Biochemist: What are the two sequences?

Structural biologist: The target is VapC45 PIN like domain-containing protein, possibly just one domain of it: MIIGFDYWQVLSHYPDEISTLEAALFQDHETHFISAVGNSRRGSVTAEVLKIIPEFDPENVHEVVFKHARESPELKLAKCKELGITMFFDDRTDVVDLLNQNGVLAFRVPRKKRGQSDIDAERK

The starting design is an 81-residue minibinder: GAEELKEELLEKAGDQKNFRKLIKRIFREADDPKKLEKLIKLIKKEKDIAEANKLIEESGFSERIRAMLARFVIMYQKVSQ

Here is the predicted structure of the unmutated complex.
């Protein structure tokens, strides 16, 4: 299988749990990170992933660039289809619903309440 | 040397795309090919993952290279059964 993870509210907020899951899945599957970013913020997610998973392949970290944030679910779906991703983890209900409607088994990761995690997301 | 070892490992990995890419990345990114060759030869002989990880941690390679090697050990042991 080819399996994808979001960065914000997923790896960023559950670093131990998601990195452990990724490492286990990597043994038999291909793993990717996909993050939707605004144009002014391009290039930052790969560095954040490597801070948590230093061994991760940076070629498997993908930034989908939006002009308007409402494009994010469709851009993530398009990237999943491009990469052949059939399973995906995301905190956003609109992303999860769209993916599940379009042949990608999507799991919703619970959002953590505002605090340090929200501050980290705002910084990137 | 290091190139011959890399090709041997790629042959062992067969068509496992993830493992092949990992092997290529390790040999490309390691800054000391002779040190890498010696370390991998020792790791291949170790059946105990904890001892292999100890060799990696004592190697002097960067955190990224050591993390990739730890992942390599797991994958190598699976194909060496």
């Amino acid at each position: 299988m080819i399996i994808g993870f979001d960065y914000w509210q997923v790896l960023s907020h559950y670093p131990d749990e998601i990195s452990t899951l990724e490492a286990a899945l990597f043994q038999d599957h291909e793993t990717h990170f996909i993050s939707a970013v605004g144009n002014s913020r391009r290039g930052s997610v790969t560095a954040e992933v490597l801070k948590i998973i230093p061994e991760f392949d940076p070629e498997n970290v993908h930034e989908v660039v939006f002009k308007h944030a409402r494009e994010s679910p469709e851009l993530k779906l398009a990237k999943c289809k491009e990469l052949g991703i059939t399973m995906f983890f995301d905190d956003r209900t609109d992303v999860v619903d769209l993916l599940n409607q379009n042949g990608v088994l999507a799991f919703r990761v619970p959002r953590k309440k505002r605090g340090q995690s929200d501050i980290d997301a705002e910084r990137k | 040397g290091a190139e011959e070892l890399k090709e041997e490992l790629l042959e062992k990995a067969g068509d496992q795309k993830n493992f092949r890419k990992l092997i290529k990345r390790i040999f490309r990114e390691a800054d000391d090919p002779k040190k890498l060759e010696k370390l991998i030869k020792l790791i291949k002989k170790e059946k105990d993952i904890a001892e292999a990880n100890k060799l990696i941690e004592e190697s002097g390679f960067s955190e990224r290279i050591r993390a990739m090697l730890a992942r390599f050990v797991i994958m190598y042991q699976k194909v060496s059964q």

All structures and binding effects here, however plausible, are computed rather than measured.

Biochemist: And the site?

Structural biologist: The binder's helices 2 and 5 face a target helix bearing Glu22, Phe26, Gln27 and Asp28, the adjoining His29 and Glu30, and an acidic loop running from Ile53 to Glu59.

Biochemist: The first step swaps the binder's Lys6→Glu, in helix 1, with no steady target contact. Should it keep, gain or lose binding?

Structural biologist: Likely keep it. Glutamate makes no steady contact either, which probably explains why reversing the charge matters little. The starting sequence remains the working design.

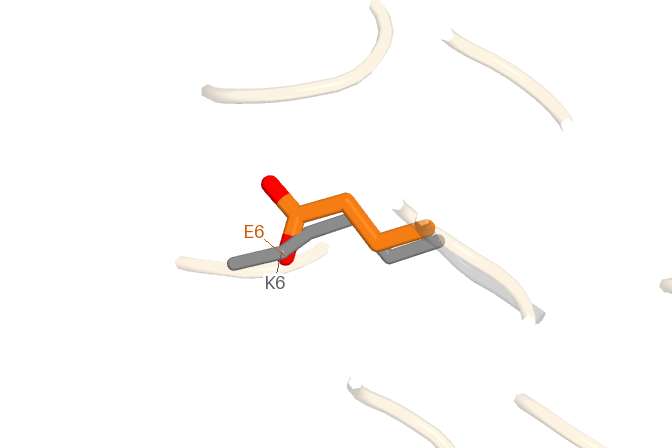
Lys6→Glu, with no target residue close enough to draw; close-ups show old side chains gray, new ones orange and target residues blue. Only one of the repeated predictions is pictured each time, with dashes for its possible hydrogen bonds; only those that persist from model to model count as bonds in the text.

Biochemist: Next is Arg64→Val + Arg71→Thr, in helix 5. Arg64 hydrogen-bonds to the target backbone at Pro54 and Phe56. Arg71 forms salt bridges with target Glu22 and Glu55 and rests against Phe26 and Glu55. Stronger or weaker?

Structural biologist: Much weaker, by prediction, with no reliable placement on the target. Both replacements are short and neutral, so presumably neither can replace those polar contacts.

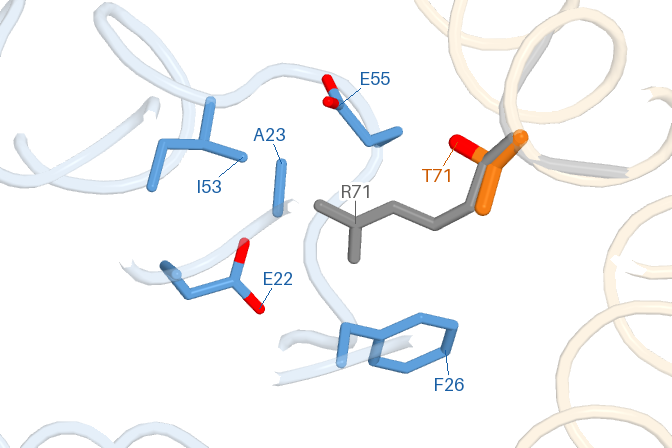
Arg71→Thr, superposed near target Glu22, Phe26 and Glu55.

Biochemist: What would you expect from Arg64→Lys alone, at that backbone-bonding position?

Structural biologist: Weaker binding, likely. Lysine only grazes target Pro54 and Glu55, and binder Arg25 loses its salt bridge to target Asp57. Charge seems insufficient: arginine's broad guanidinium group can engage two backbone carbonyls more readily than lysine's single amine.

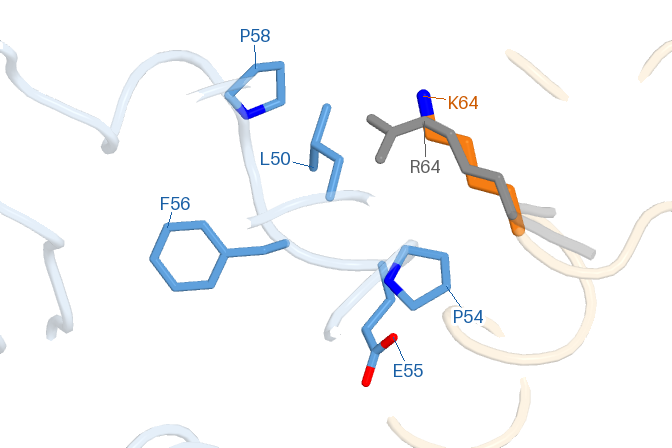
Arg64→Lys beside target Pro54, Glu55 and Phe56.

Biochemist: Is Arg64→Lys + Ala67→Leu + Met68→Lys an upgrade? Ala67 and Met68, also in helix 5, both lean on target Glu55.

Structural biologist: No, a large predicted downgrade, without a dependable binding mode. It fares worse than Lys64 alone, so crowding or altered packing around Glu55 may add to the damage.

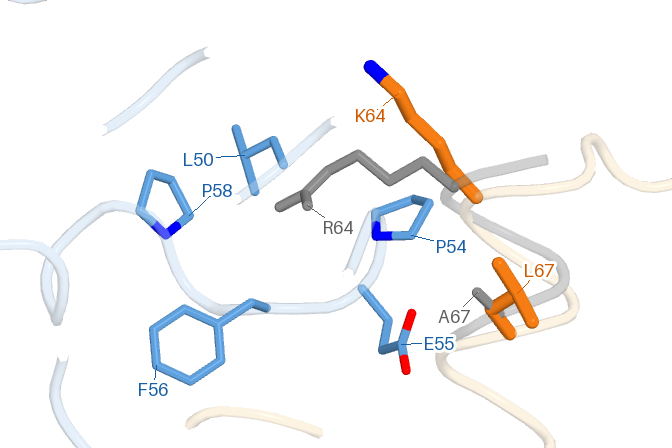
Arg64→Lys + Ala67→Leu beside target Pro54, Glu55 and Phe56.

Biochemist: Would Lys17→Arg + Met68→Val + Arg71→Asn be worth keeping? Lys17, in helix 2, pairs with target Glu30, while the other two meet Glu55.

Structural biologist: No, predicted binding declines sharply, and the placement is uncertain. Losing Arg71's salt bridges is a plausible cause, though the three swaps can't be separated.

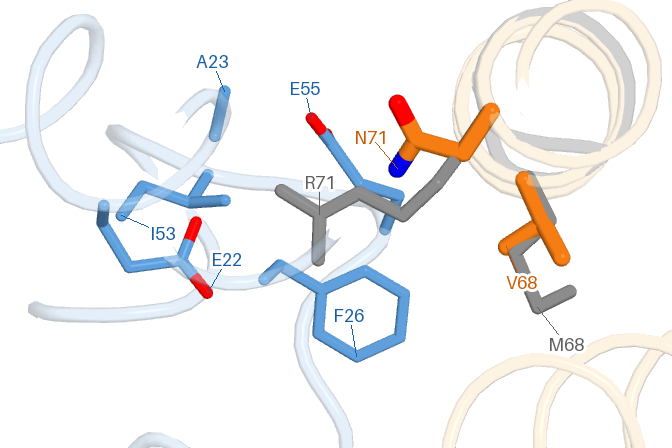
Arg71→Asn + Met68→Val, superposed near target Glu22, Phe26 and Glu55.

Biochemist: Does Ala67→Lys + Arg71→Asn, again at two positions touching target Glu55, keep, gain or lose binding?

Structural biologist: It likely loses a great deal. Lys67 lies against Glu55 without forming a salt bridge, Asn71 retains only target Phe26, and Arg25's bridge to target Asp57 goes. A nearby positive charge apparently cannot stand in for Arg71.

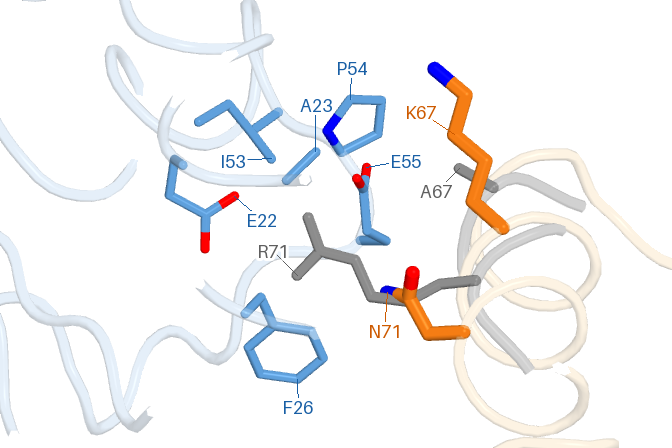
Arg71→Asn + Ala67→Lys near target Glu22, Phe26 and Glu55.

Biochemist: Now Arg25→Ala + Glu63→Gln + Arg64→Lys. Arg25, in helix 2, bonds to target Glu55's backbone, and both touches and pairs with Asp57. Glu63 and Arg64 meet target Pro54. Stronger or weaker?

Structural biologist: Far weaker in the model, with no convincing docking. All three face the same target loop, so their effects may compound.

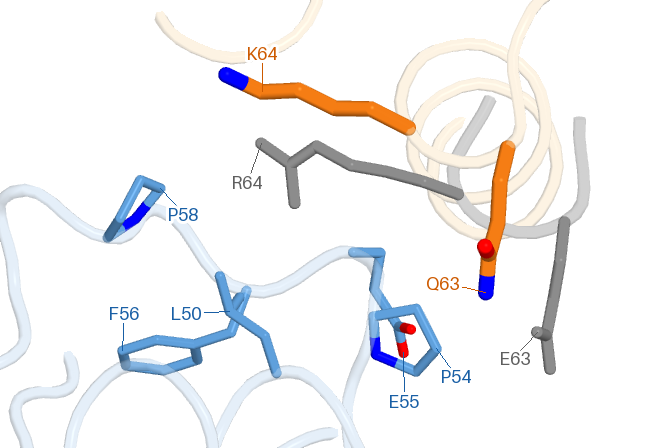
Arg64→Lys + Glu63→Gln beside target Pro54, Glu55 and Phe56.

Biochemist: What would you expect from Arg25→Glu + Arg71→Ile, replacing the partners of target Asp57, Glu22 and Glu55?

Structural biologist: Much weaker binding, likely. The binder shifts: Ile71 settles against target Leu21, Leu25 and Met87, while Glu25 brushes target Leu105. Removing two positive charges and adding a negative one probably makes the acidic site unattractive.

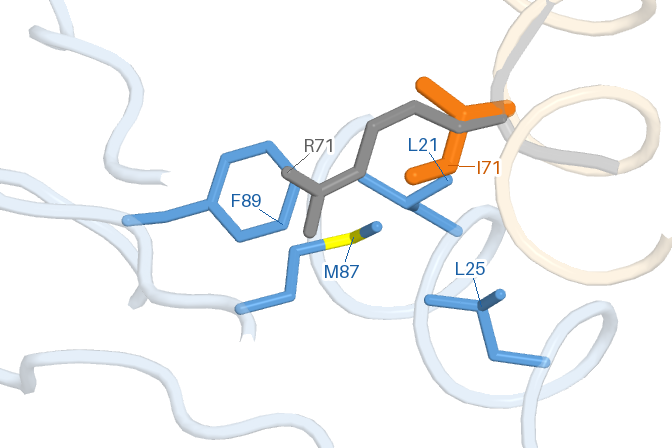
Arg71→Ile, superposed near target Leu21, Leu25, Met87 and Phe89.

Biochemist: Is Arg64→Tyr an upgrade, where arginine bonds to the target loop's backbone?

Structural biologist: No, a steep predicted downgrade. Tyrosine rests on target Pro54 but makes neither hydrogen bond, although Arg25 gains one to target Phe56's backbone. As with lysine, the missing backbone bonds look decisive.

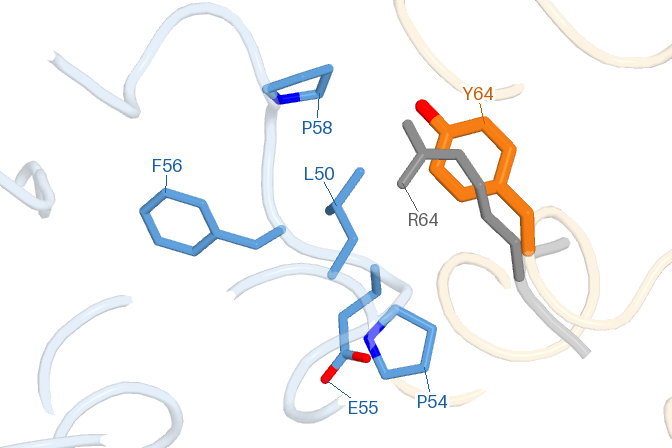
Arg64→Tyr beside target Pro54, Glu55 and Phe56.

Biochemist: Would Arg25→His + Arg64→Val be worth keeping? Both arginines hydrogen-bond to that loop.

Structural biologist: No, predicted binding falls heavily, and no trustworthy arrangement emerges. Losing Arg64 could suffice, so this says little about histidine.

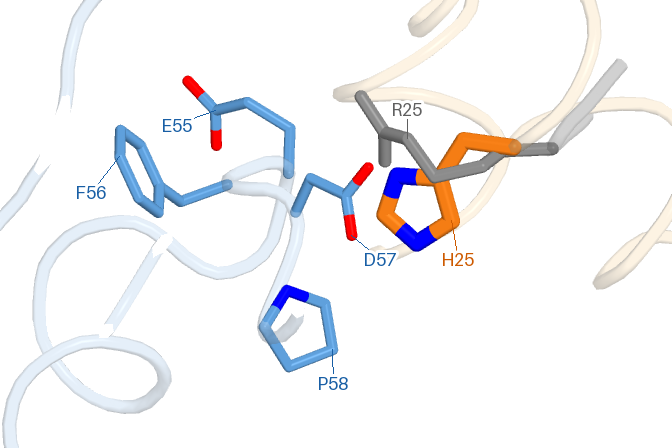
Arg25→His beside target Glu55, Phe56 and Asp57.

Biochemist: Take Asn18→Lys + Lys21→Arg, in helix 2. Asn18 touches target Phe26 and bonds to the backbone there and at His29. Lys21 pairs with target Asp57. Keep, gain or lose?

Structural biologist: Likely a large loss. Lys18 moves to Asp57, while Arg21 keeps the salt bridge and touches target Glu59. Arg25 trades target Glu55 and Asp57 for Pro54, Phe56 and Pro58. Asparagine's short amide may hold the binder in register, though it never changes alone.

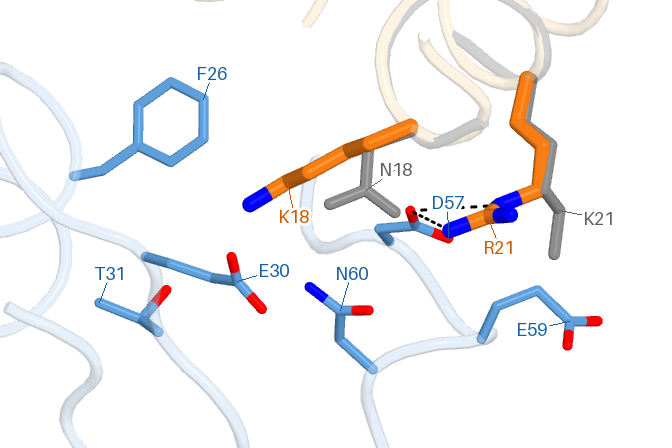
Asn18→Lys + Lys21→Arg, superposed near target Phe26, Asp57 and Glu59.

Biochemist: With Asn18→Lys + Arg25→Glu + Arg71→Lys, which alter contacts to target Phe26, Asp57 and Glu55, is binding stronger or weaker?

Structural biologist: Predicted to be much weaker, with no settled position. Lys71 preserves the charge, but losing Asn18's amide and putting an acid near Asp57 could each hurt.

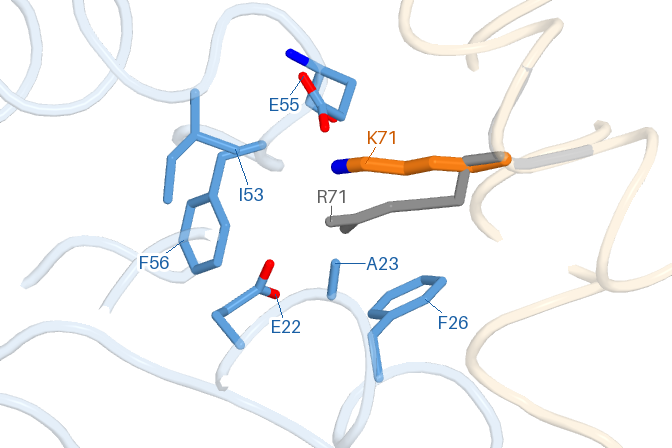
Arg71→Lys, superposed near target Glu22, Phe26 and Glu55.

Biochemist: What would you expect from Phe19→Leu + Met75→Leu? Phe19, in helix 2, has no steady target contact. Met75, in helix 5, lies against target Gln27.

Structural biologist: Stronger binding, probably, and this becomes the working design. Leu75 touches target Phe26 as well as Gln27, while Leu19 stays out of contact. Arg25 gains a bond to target Phe56's backbone, though it and Lys21 lose their Asp57 salt bridges. Branched leucine may cover the aromatic ring better, but Leu19 could help indirectly.

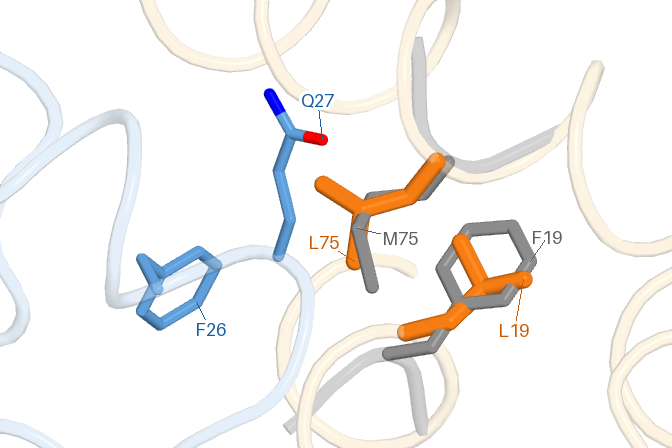
Met75→Leu + Phe19→Leu, with target Phe26 and Gln27.

Biochemist: Is Met68→Leu + Arg71→Tyr an upgrade on that? Both old residues touch target Glu55, and Arg71 also meets Glu22 and Phe26.

Structural biologist: No, a major predicted downgrade, with no credible docking. Tyrosine might suit Phe26, but it cannot form salt bridges with the two glutamates. Leu68's share is unknown.

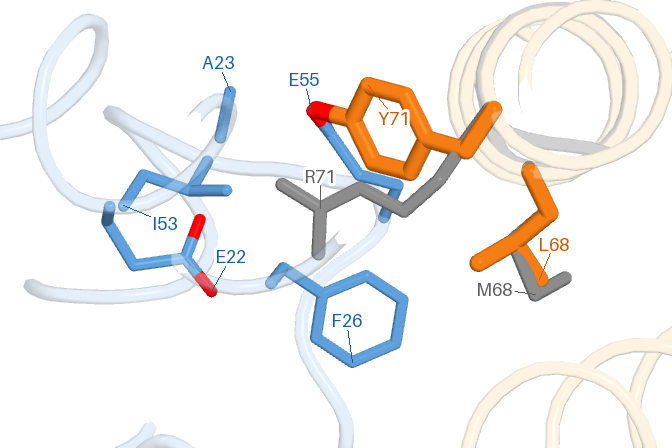
Arg71→Tyr + Met68→Leu, superposed near target Glu22, Phe26 and Glu55.

Biochemist: Would Arg25→Met be worth keeping? Arg25 now bonds to the target backbone at Glu55 and Phe56 and touches Asp57.

Structural biologist: Yes, predicted binding improves, so it joins the working design. Methionine keeps only the Asp57 contact, and Lys21 regains its salt bridge there. Perhaps a long neutral chain preserves packing without competing with Lys21. The earlier swaps here all accompanied the loss of Arg64 or Arg71, which would have masked any tolerance.

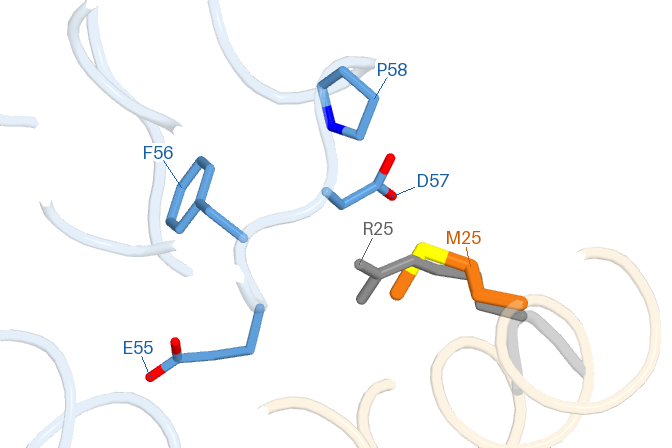
Arg25→Met beside target Glu55, Phe56 and Asp57.

Biochemist: Does Gln16→Asn + Glu63→Val + Ala67→Gly keep, gain or lose binding? Gln16, in a binder loop, has no steady contact. Glu63 touches target Pro54, and Ala67 now touches Pro54 and Glu55.

Structural biologist: Likely a gain, and all three carry forward. Asn16 stays out of contact, Val63 rests on Pro54, Gly67 just skims Glu55, and binder Leu22 now reaches target Phe26. Less negative charge and less bulk may allow a closer fit, but no single swap can claim the credit.

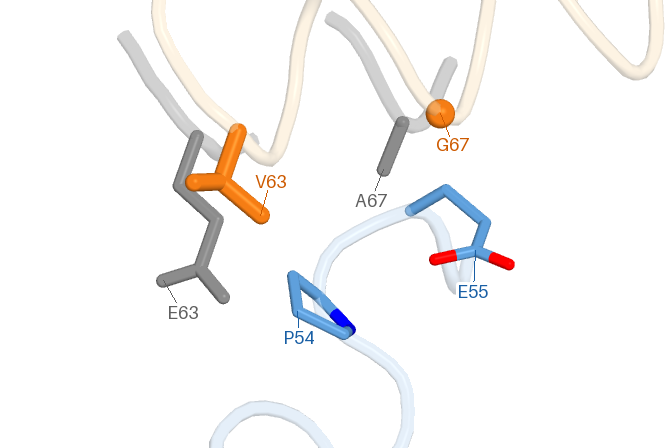
Ala67→Gly + Glu63→Val beside target Pro54 and Glu55.

Biochemist: And Lys21→Arg + Arg71→Leu? Lys21 now pairs with target Asp57 and Glu59, and Arg71 still bridges Glu22 and Glu55. Stronger or weaker?

Structural biologist: Far weaker by prediction, with the placement in doubt. Arg21 retains its charge, so the lost Arg71 bridges are the likelier cause.

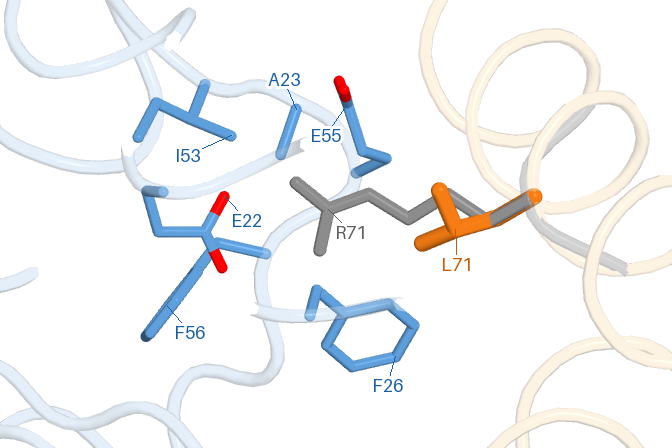
Arg71→Leu, superposed near target Glu22, Phe26 and Glu55.

Biochemist: Which design is best overall?

Structural biologist: The one carrying Gln16→Asn + Phe19→Leu + Arg25→Met + Glu63→Val + Ala67→Gly + Met75→Leu. It is predicted to bind far better than the start, with a confidently modelled interface: GAEELKEELLEKAGDNKNLRKLIKMIFREADDPKKLEKLIKLIKKEKDIAEANKLIEESGFSVRIRGMLARFVILYQKVSQ

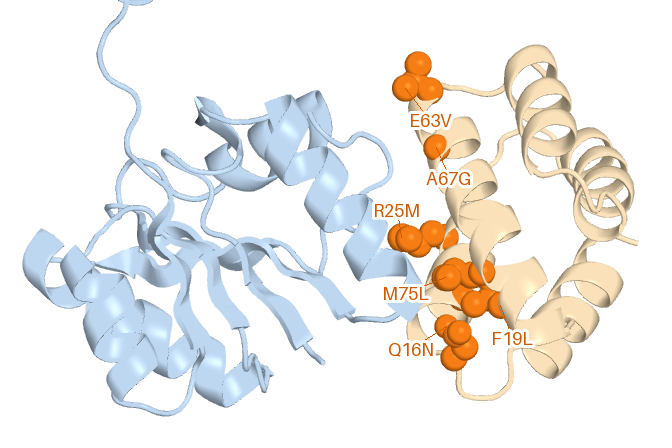
The final complex, with the target pale blue, the binder pale orange and the changed side chains as orange spheres.

Biochemist: So what does this target want from a binder?

Structural biologist: The predictions favor Arg64 for the target loop's backbone, where even lysine falls short. They also favor Arg71 bridging target Glu22 and Glu55, and Asn18 bonding to the backbone at target Phe26 and His29, though neither is changed in isolation. Lys21 supplies positive charge for target Asp57 and Glu59, as Lys78 does for Asp28.

Around these, they favor nonpolar packing: Leu22 and Leu75 on target Phe26, Ile74 on Gln27, Met25 on Asp57, Val63 on Pro54 and Met68 on Glu55, with a small residue at binder position 67. They argue against replacing Arg64 or Arg71 and, more tentatively, against lysine at 18, an acid at 25 or bulk at 67.